Designing a minibinder against a peptidase M23 domain-containing protein

How can a small protein grip a surface that mixes arginines, histidines and hydroxyl groups with aromatic and aliphatic patches? Covering polar groups means replacing the water around them, while covering greasy ones demands a matching shape. That is the problem this peptidase M23 domain-containing protein poses for a 90-residue minibinder. Every structure and outcome here is computed, and none is measured.

Target sequence: MGIFDWFTSGRLTCDWNCHRARGSRGGEDRSHRPGSPILAPYDAVVTYGMYSDGASYVQFKYSNGYAHRAIHNQQEGRVPNGSHVSAGTLCALSDGRIGTFGAGTSSGSHIHFQGHAPDGTRIPWQDVPPPVSLSGGSSRPITQPETTTEEETFMRLVNITGDEGVWFLAPGIAPVKVQDTYHLTLLTRLIENTKTDDDRETFNARERDIIGAYLRGIAP

Starting binder: MKWKEVKIEEFKFAIRSWLSEDGSLAAMLAYIEYEDQFVLQIKKVVNGKIEPKPIKQIRVPLEKFIKKGSSNEELAKRIVEYFKEELEKV

The two are predicted to dock like this:
């Protein structure tokens, strides 16, 4: 059984070129019944998130810096967020039915699957190289749940010597160049708010969406 | 149709939302990040409740709004004005 059979078993509805033709950065859609298994393709750190339209995802982040994301999955069938898992581990169950958790604006049950290069570039899921592994010689720490704790969650705005602009850094997220002064002010407010236990600053829906994109390491 | 921009609690993920002046329709504008698309969904309001299945959906890729040399504020304004015009056609 192939390592991607859980995905490729679904009927293709839109491949990479189909997505690109519609102005998307790319991905592949396949029909799957709700509750279809989503398995880690390779040994990975597994994280879960939600896009700004309410679509859920599972991310498999690899030691070579590449990643996969599978979109429209249930809350069920998850491992603890931040877990390090072996290839073939069940990490999510598919969905996408209108009005269900994680569907966002989806029109029906399916999986959208996409690859990410280490620099954040969207690539075909087929182009994510397997992490290097030597038979019998590859060792990784046994499962360590990745939890976001206050001690390990430091959001920072930095200048890089020899580079123009400001970058947003956070643990487990690819660096994101801050787009403009408006975003810089907003991220500054967010970072200062995380340094106090007093009243939380209020962010409106647009501000939340912008912050969310940076916290997910996804370029706009 | 005539629309009033209002905050609609049911549309937790909307960038902008509207209610038709007769109260029969609700609309939301959202951004599908993984598809690089804005989406306008129009839904029926029946007995004070918004039905989840849209009766109309319009998707427009972000790239259609980008103009070289314009600010992010100008871009945001073009997007909102485009979808407000689409709402008026309903």
């Amino acid at each position: 059984m192939g390592i991607f059979d859980w995905f490729t078993s679904g009927r293709l509805t839109c491949d990479w070129n189909c997505h690109r033709a519609r102005g998307s950065r790319g991905g592949e859609d396949r029909s799957h019944r709700p509750g279809s298994p989503i398995l880690a393709p390779y040994d990975a750190v597994v994280t879960y998130g939600m896009y700004s339209d309410g679509a859920s995802y599972v991310q498999f982040k690899y030691s070579n810096g590449y990643a996969h994301r599978a979109i429209h999955n249930q809350q069920e069938g998850r491992v603890p967020n931040g877990s390090h898992v072996s290839a073939g581990t069940l990490c999510a169950l598919s969905d996408g039915r209108i009005g269900t958790f994680g569907a966002g604006t989806s029109s029906g049950s399916h999986i959208h699957f996409q690859g990410h290069a280490p620099d954040g570039t969207r690539i075909p899921w087929q182009d994510v190289p397997p992490p290097v592994s030597l038979s019998g010689g590859s060792s990784r720490p046994i499962t360590q749940p990745e939890t976001t704790t206050e001690e390990e969650t430091f959001m920072r705005l930095v200048n890089i010597t020899g580079d123009e602009g400001v970058w947003f850094l956070a643990p487990g997220i690819a660096p994101v160049k801050v787009q403009d002064t408006y975003h810089l002010t907003l991220l500054t407010r967010l970072i200062e708010n995380t340094k106090t236990d007093d009243d939380r600053e209020t962010f409106n829906a647009r501000e939340r969406d912008i912050i969310g994109a940076y916290l997910r390491g996804i370029a706009p | 149709m005539k629309w009033k921009e209002v905050k609609i609690e049911e549309f937790k993920f909307a960038i902008r939302s509207w209610l038709s002046e007769d109260g029969s329709l609700a609309a939301m504008l959202a951004y599908i990040e993984y598809e690089d698309q804005f989406v306008l969904q129009i839904k029926k309001v029946v007995n004070g409740k918004i039905e989840p299945k849209p009766i109309k959906q319009i998707r427009v890729p972000l790239e259609k709004f980008i103009k070289k040399g314009s600010s992010n504020e100008e871009l945001a304004k073009r997007i909102v004005e485009y979808f407000k015009e689409e709402l008026e056609k309903v």

At the outset, the binder's loop from E33 to Y34 and E35, followed by D36 on strand 4, makes much of the contact. Each variant is built on the current lead and compared with it.

What does D36Q + N72R do? Result: a large predicted loss, with no reliable placement of the binder. Glutamine cannot keep D36's salt bridge to target R25, while N72, on helix 1, had no consistent contact. The missing charge is a plausible cause, but the mutations are not separated.

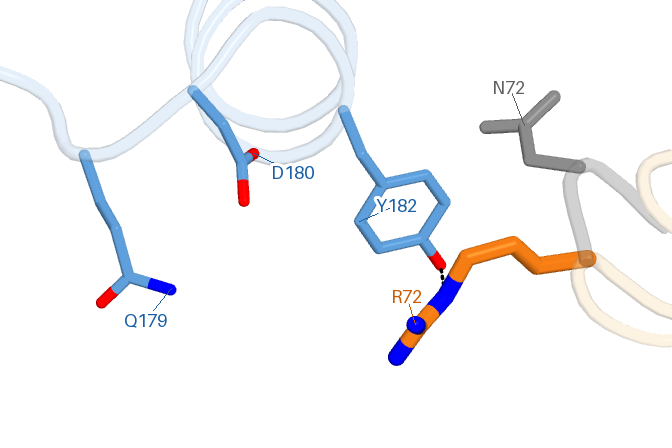
N72R near target Q179, D180 and Y182, with the old side chain gray, the new one orange and target residues blue. Throughout, dashed lines are the polar contacts of just the one model drawn; the text counts only contacts that most of the models share.

How does the loop respond to Y34F + E35F? Result: the pair is predicted to be severely damaging, and no dependable complex emerges. Y34 hydrogen-bonded to target H72, and E35 to target H19 and S24. Phenylalanine side chains can form none of these bonds, which may explain the loss.

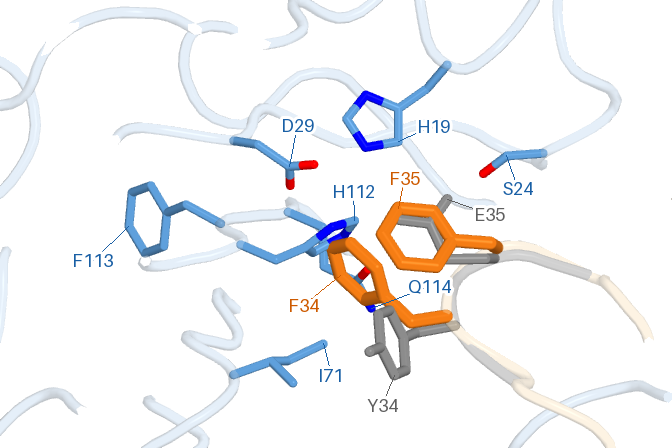
Y34F + E35F laid onto the earlier pose, near target H19, S24, I71 and H112.

What about A14M + P52A, both in loops? Result: the variant is inferior by the score. M14 gains a glancing contact with target D53, A52 sits closer against target I98 than proline did, and the binder moves. These contacts do not explain the decline.

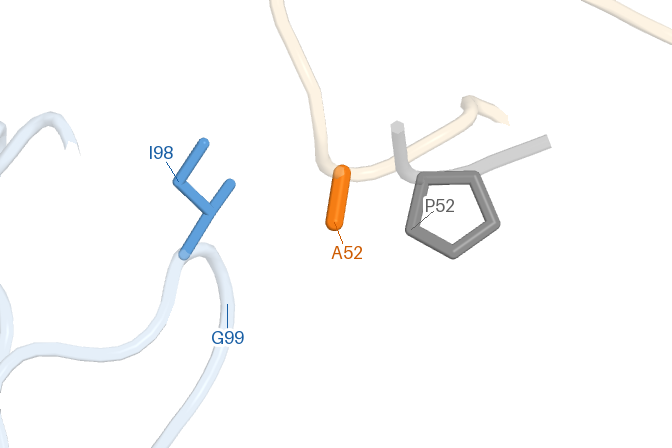
P52A beside target I98 and G99.

How does Y34W fare? Result: a predicted loss. Tryptophan still lies against target Y51, A55, I71 and H112, but hydrogen-bonds to target D53 instead of H72. The binder resettles, gaining contacts through Y31 and I32 while losing the bonds from E33 to target R25 and E35 to target H19. The larger ring may pull its neighbours out of register.

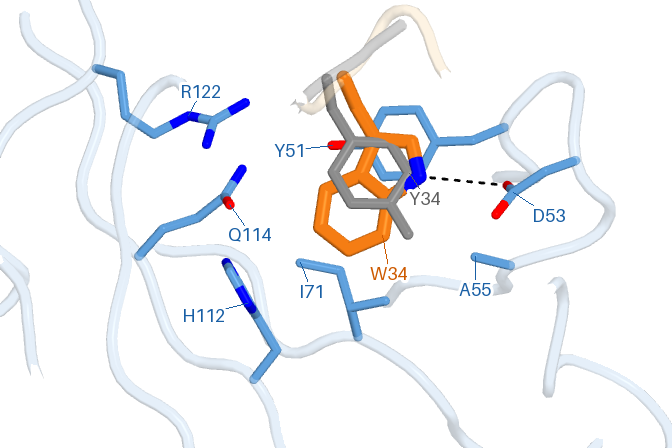
Y34W among target Y51, D53, I71 and H112, with the old binder laid onto the new pose.

What happens with D36N, at the start of strand 4? Result: it is predicted to be damaging. Asparagine still touches target R25, but loses both the salt bridge and the hydrogen bond to its backbone, and the binder shifts. Since the size hardly changes, the carboxylate itself appears to matter.

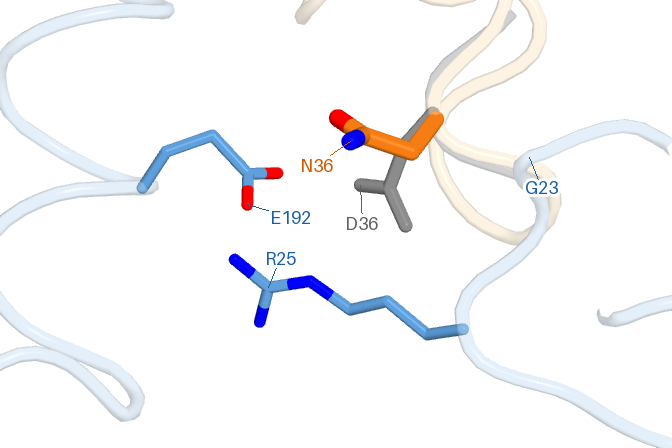
D36N near target G23 and R25, with the old binder laid onto the new pose.

And Y34W + E35R? Result: this variant is far inferior by the score, with no trustworthy binding position. Y34W alone cost less, so arginine probably adds harm. Although E35 sat near the like-charged target D29, its hydrogen bonds to target H19 and S24 may outweigh that repulsion.

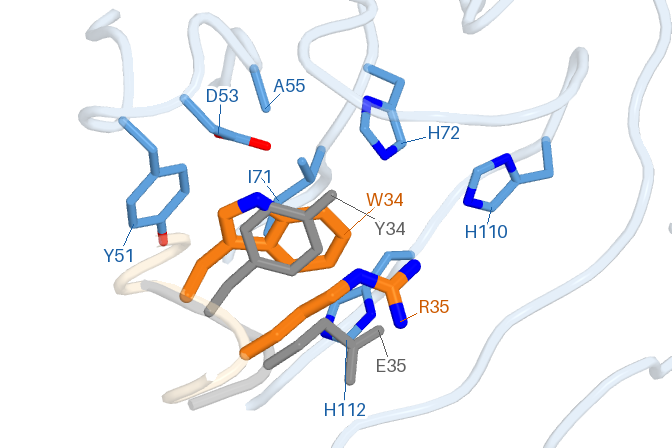
Y34W + E35R laid onto the earlier pose, near target Y51, D53, H72 and H112.

What comes of Y34H + A76F? Result: a predicted gain, and this becomes the current lead. Histidine gives up target A55 and H72, but keeps Y51, I71, H112 and the backbone bond to R122. On helix 1, F76 reaches target A174 and I218, where alanine had no steady partner. As the binder repositions, its F13 meets target P171 and its I15 meets target I173 and A174. Broader nonpolar contact may help, though neither mutation can be credited alone.

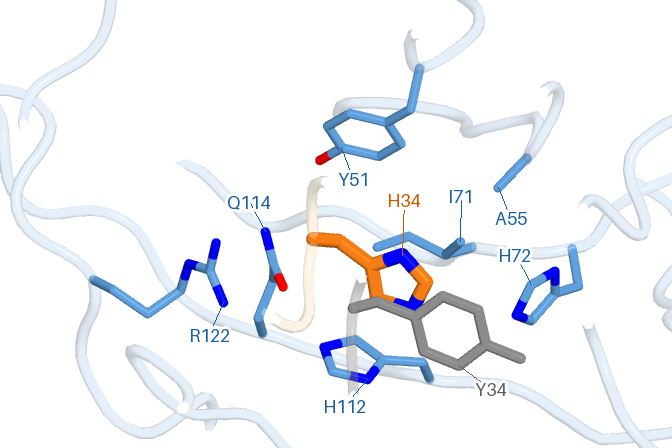
Y34H among target Y51, I71, H112 and R122.

How does the current lead take E33D + Q57I? Result: a large predicted loss. D33 keeps the hydrogen bonds to target S52, but loses the target's R156 salt bridge, L169 contact and R25 backbone bond. On strand 5, I57 loses a faint contact with target T105. Aspartate's shorter reach is the likelier cause.

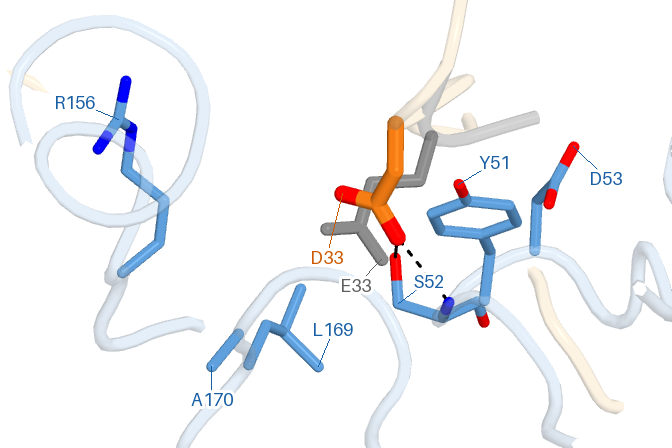
E33D near target Y51, S52, R156 and L169.

What does E33A do? Result: it is predicted to be highly damaging. Alanine retains target Y51 and the backbone bond to target R25, but loses the target's S52, R156 and L169. The binder moves, and its F13 and I15 leave the target's P171 to A174 stretch. Glutamate's length and charge seem to hold the wider interface in place.

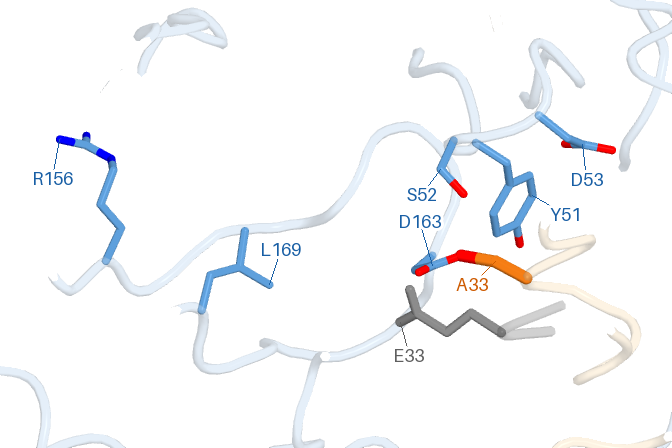
E33A near target Y51, S52, R156 and L169.

What follows from H34L? Result: it is far inferior by the score, and the binder cannot be placed with confidence. Histidine lay against target Y51, I71 and H112. Branched leucine lacks both its flat ring and its polarity, so hydrophobicity alone appears insufficient here.

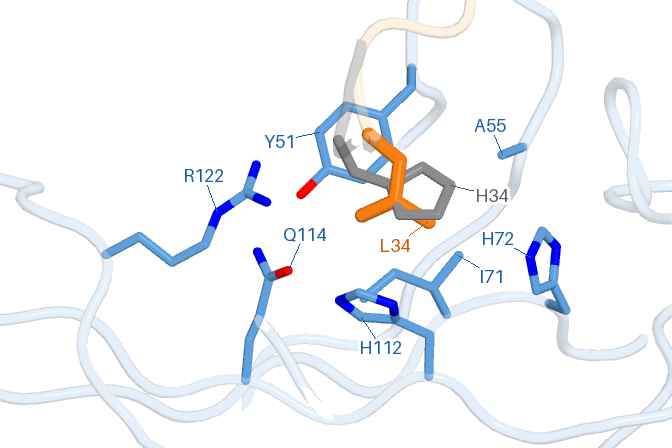
H34L among target Y51, I71, H72 and H112.

How does R16N + Q37R, on strands 2 and 4, compare? Result: a large predicted loss. N16 gives up only a marginal contact with target P220. R37 exchanges a hydrogen bond to the backbone of target R22 for a position against that positive residue, and binder F76 loses its partners. Repulsion is a reasonable, though unisolated, explanation.

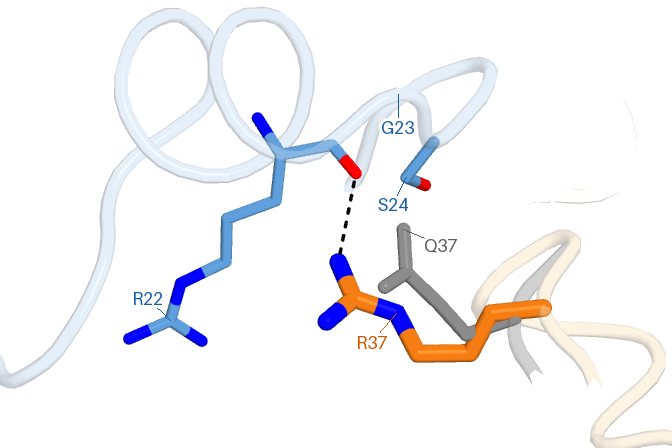
Q37R beside target R22, G23 and S24.

What about E35L + F76Q? Result: the combination is predicted to be strongly damaging. Leucine only brushes the site where E35 hydrogen-bonded to target H19, S24 and H112. Q76 leaves target A174 and I218 for Y182 and T185, and the displaced binder loses contacts through F13 and I15. Either mutation could be responsible.

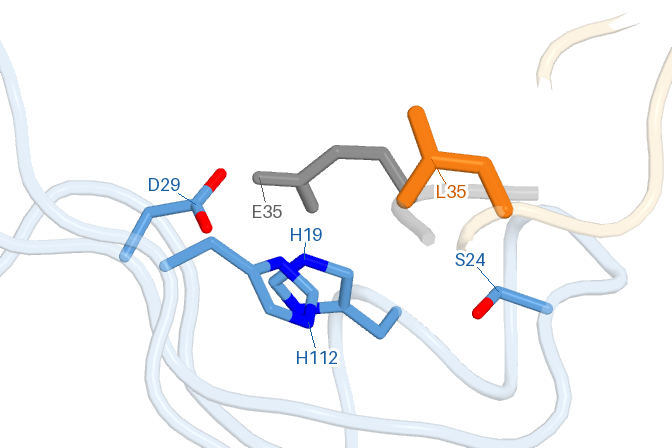
E35L near target H19, S24, D29 and H112.

What is the effect of I32Q, on strand 3? Result: it is predicted to be advantageous and is carried forward. Isoleucine only grazed target D53 and T105, whereas glutamine rests against D53 and hydrogen-bonds to T105. Binder Y31 also gains a main-chain bond with D53. An amide seems to suit these polar neighbours, despite lost contacts between binder V39 and target T105, and binder E33 and target R156.

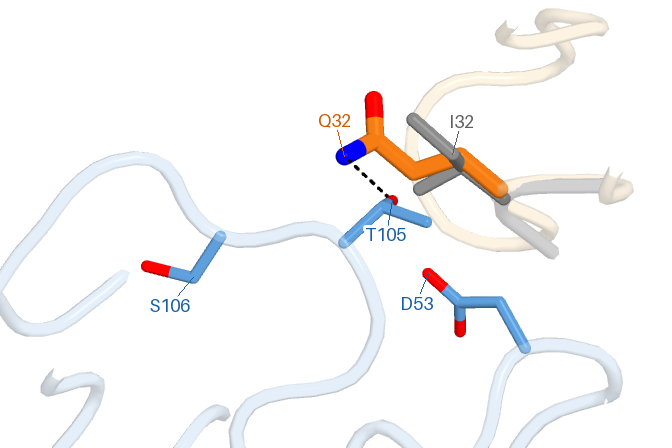
I32Q beside target D53, T105 and S106.

And E35D? Result: it is predicted to be tolerated, with no clear change, so the current lead stays. Aspartate loses the hydrogen bonds to target H19 and H112, but keeps the one to S24 and the salt bridge that E35 now makes with target R22. Those retained interactions may be sufficient.

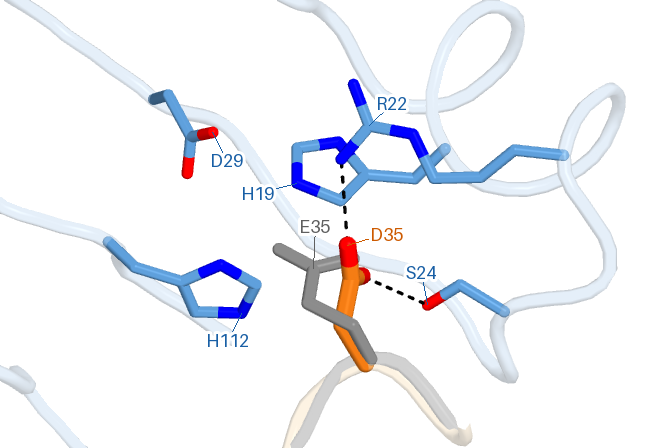
E35D near target H19, R22, S24 and H112.

What happens with E35D + Q57R? Result: the pair is superior by the score and becomes the current lead. D35 again engages target R22 and S24. Where glutamine scarcely reached target T105, arginine hydrogen-bonds to its backbone and lies against target S107. Because E35D alone was neutral, the gain probably comes from arginine's longer reach, at least alongside D35.

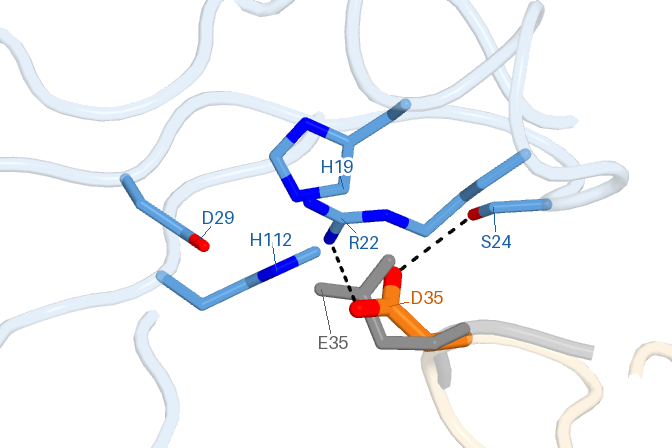
E35D, from the paired variant, near target R22, S24 and D29.

How does the loop mutation L62Y fare? Result: a predicted loss. Leucine touched target I160, but tyrosine finds no consistent partner, and binder I66 loses target W167. The bulkier ring may fit this nonpolar patch poorly.

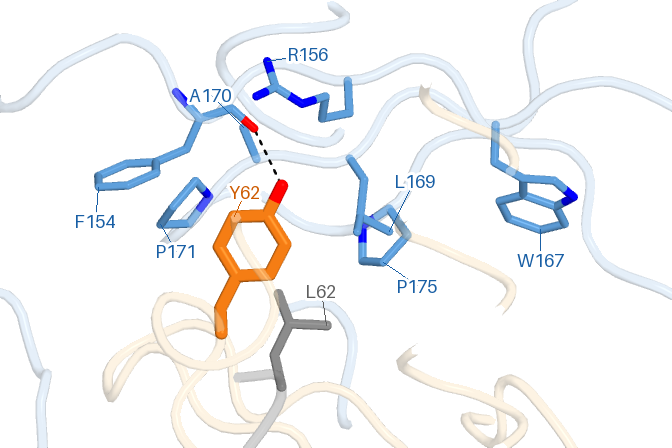
L62Y near target R156, W167, L169 and P175.

What does A14T + P61E do? Result: it is inferior by the score. T14, like alanine, just skims target G172. At the end of strand 5, E61 makes fuller contact than proline with target R22 and G23, including a hydrogen bond to the G23 backbone. The contacts do not account for the loss, though proline's rigidity may have been useful.

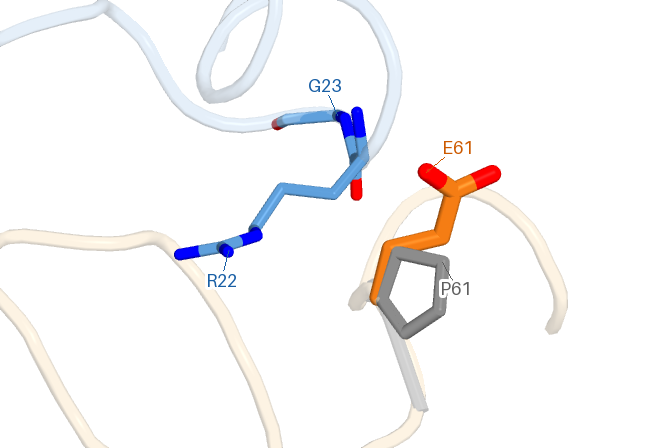
P61E beside target R22 and G23.

The best design carries I32Q + Y34H + E35D + Q57R + A76F. It is far superior to the start by the score, and its interface is predicted with confidence.

Final binder: MKWKEVKIEEFKFAIRSWLSEDGSLAAMLAYQEHDDQFVLQIKKVVNGKIEPKPIKRIRVPLEKFIKKGSSNEELFKRIVEYFKEELEKV

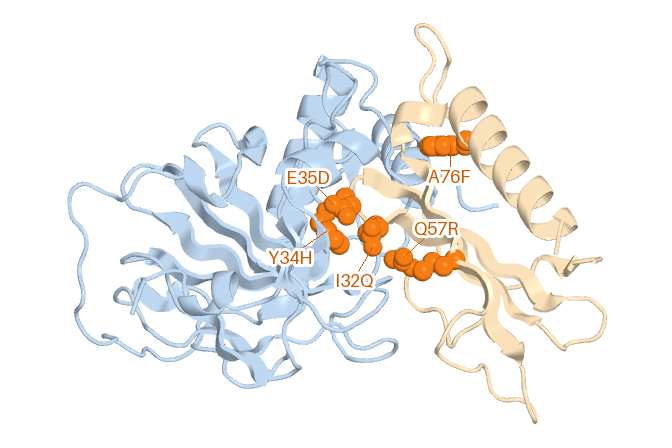
The final complex, with the target pale blue, the binder pale orange and the side chains that differ from the start as orange spheres.

So what does this target want? The predictions favor a polar core at binder positions 32 to 37. That means glutamine at 32 for target T105, glutamate at 33 for target S52 and R156, and a polar ring such as histidine at 34 against target Y51, I71 and H112. It continues with either acid at 35 for target R22 and S24, aspartate at 36 for target R25, and glutamine at 37 for the backbone of target R22. Arginine at 57 extends the hydrogen bonding to target T105.

Around this core, the predictions favor nonpolar contacts from binder F13, I15, L62, I66 and F76, the last ending up against target V176 and G217. They disfavor shortening E33, neutralizing D36, leucine or tryptophan at 34, and tyrosine at 62. On evidence from paired mutations only, they also argue against hydrophobic or positive side chains at 35 and a positive one at 37.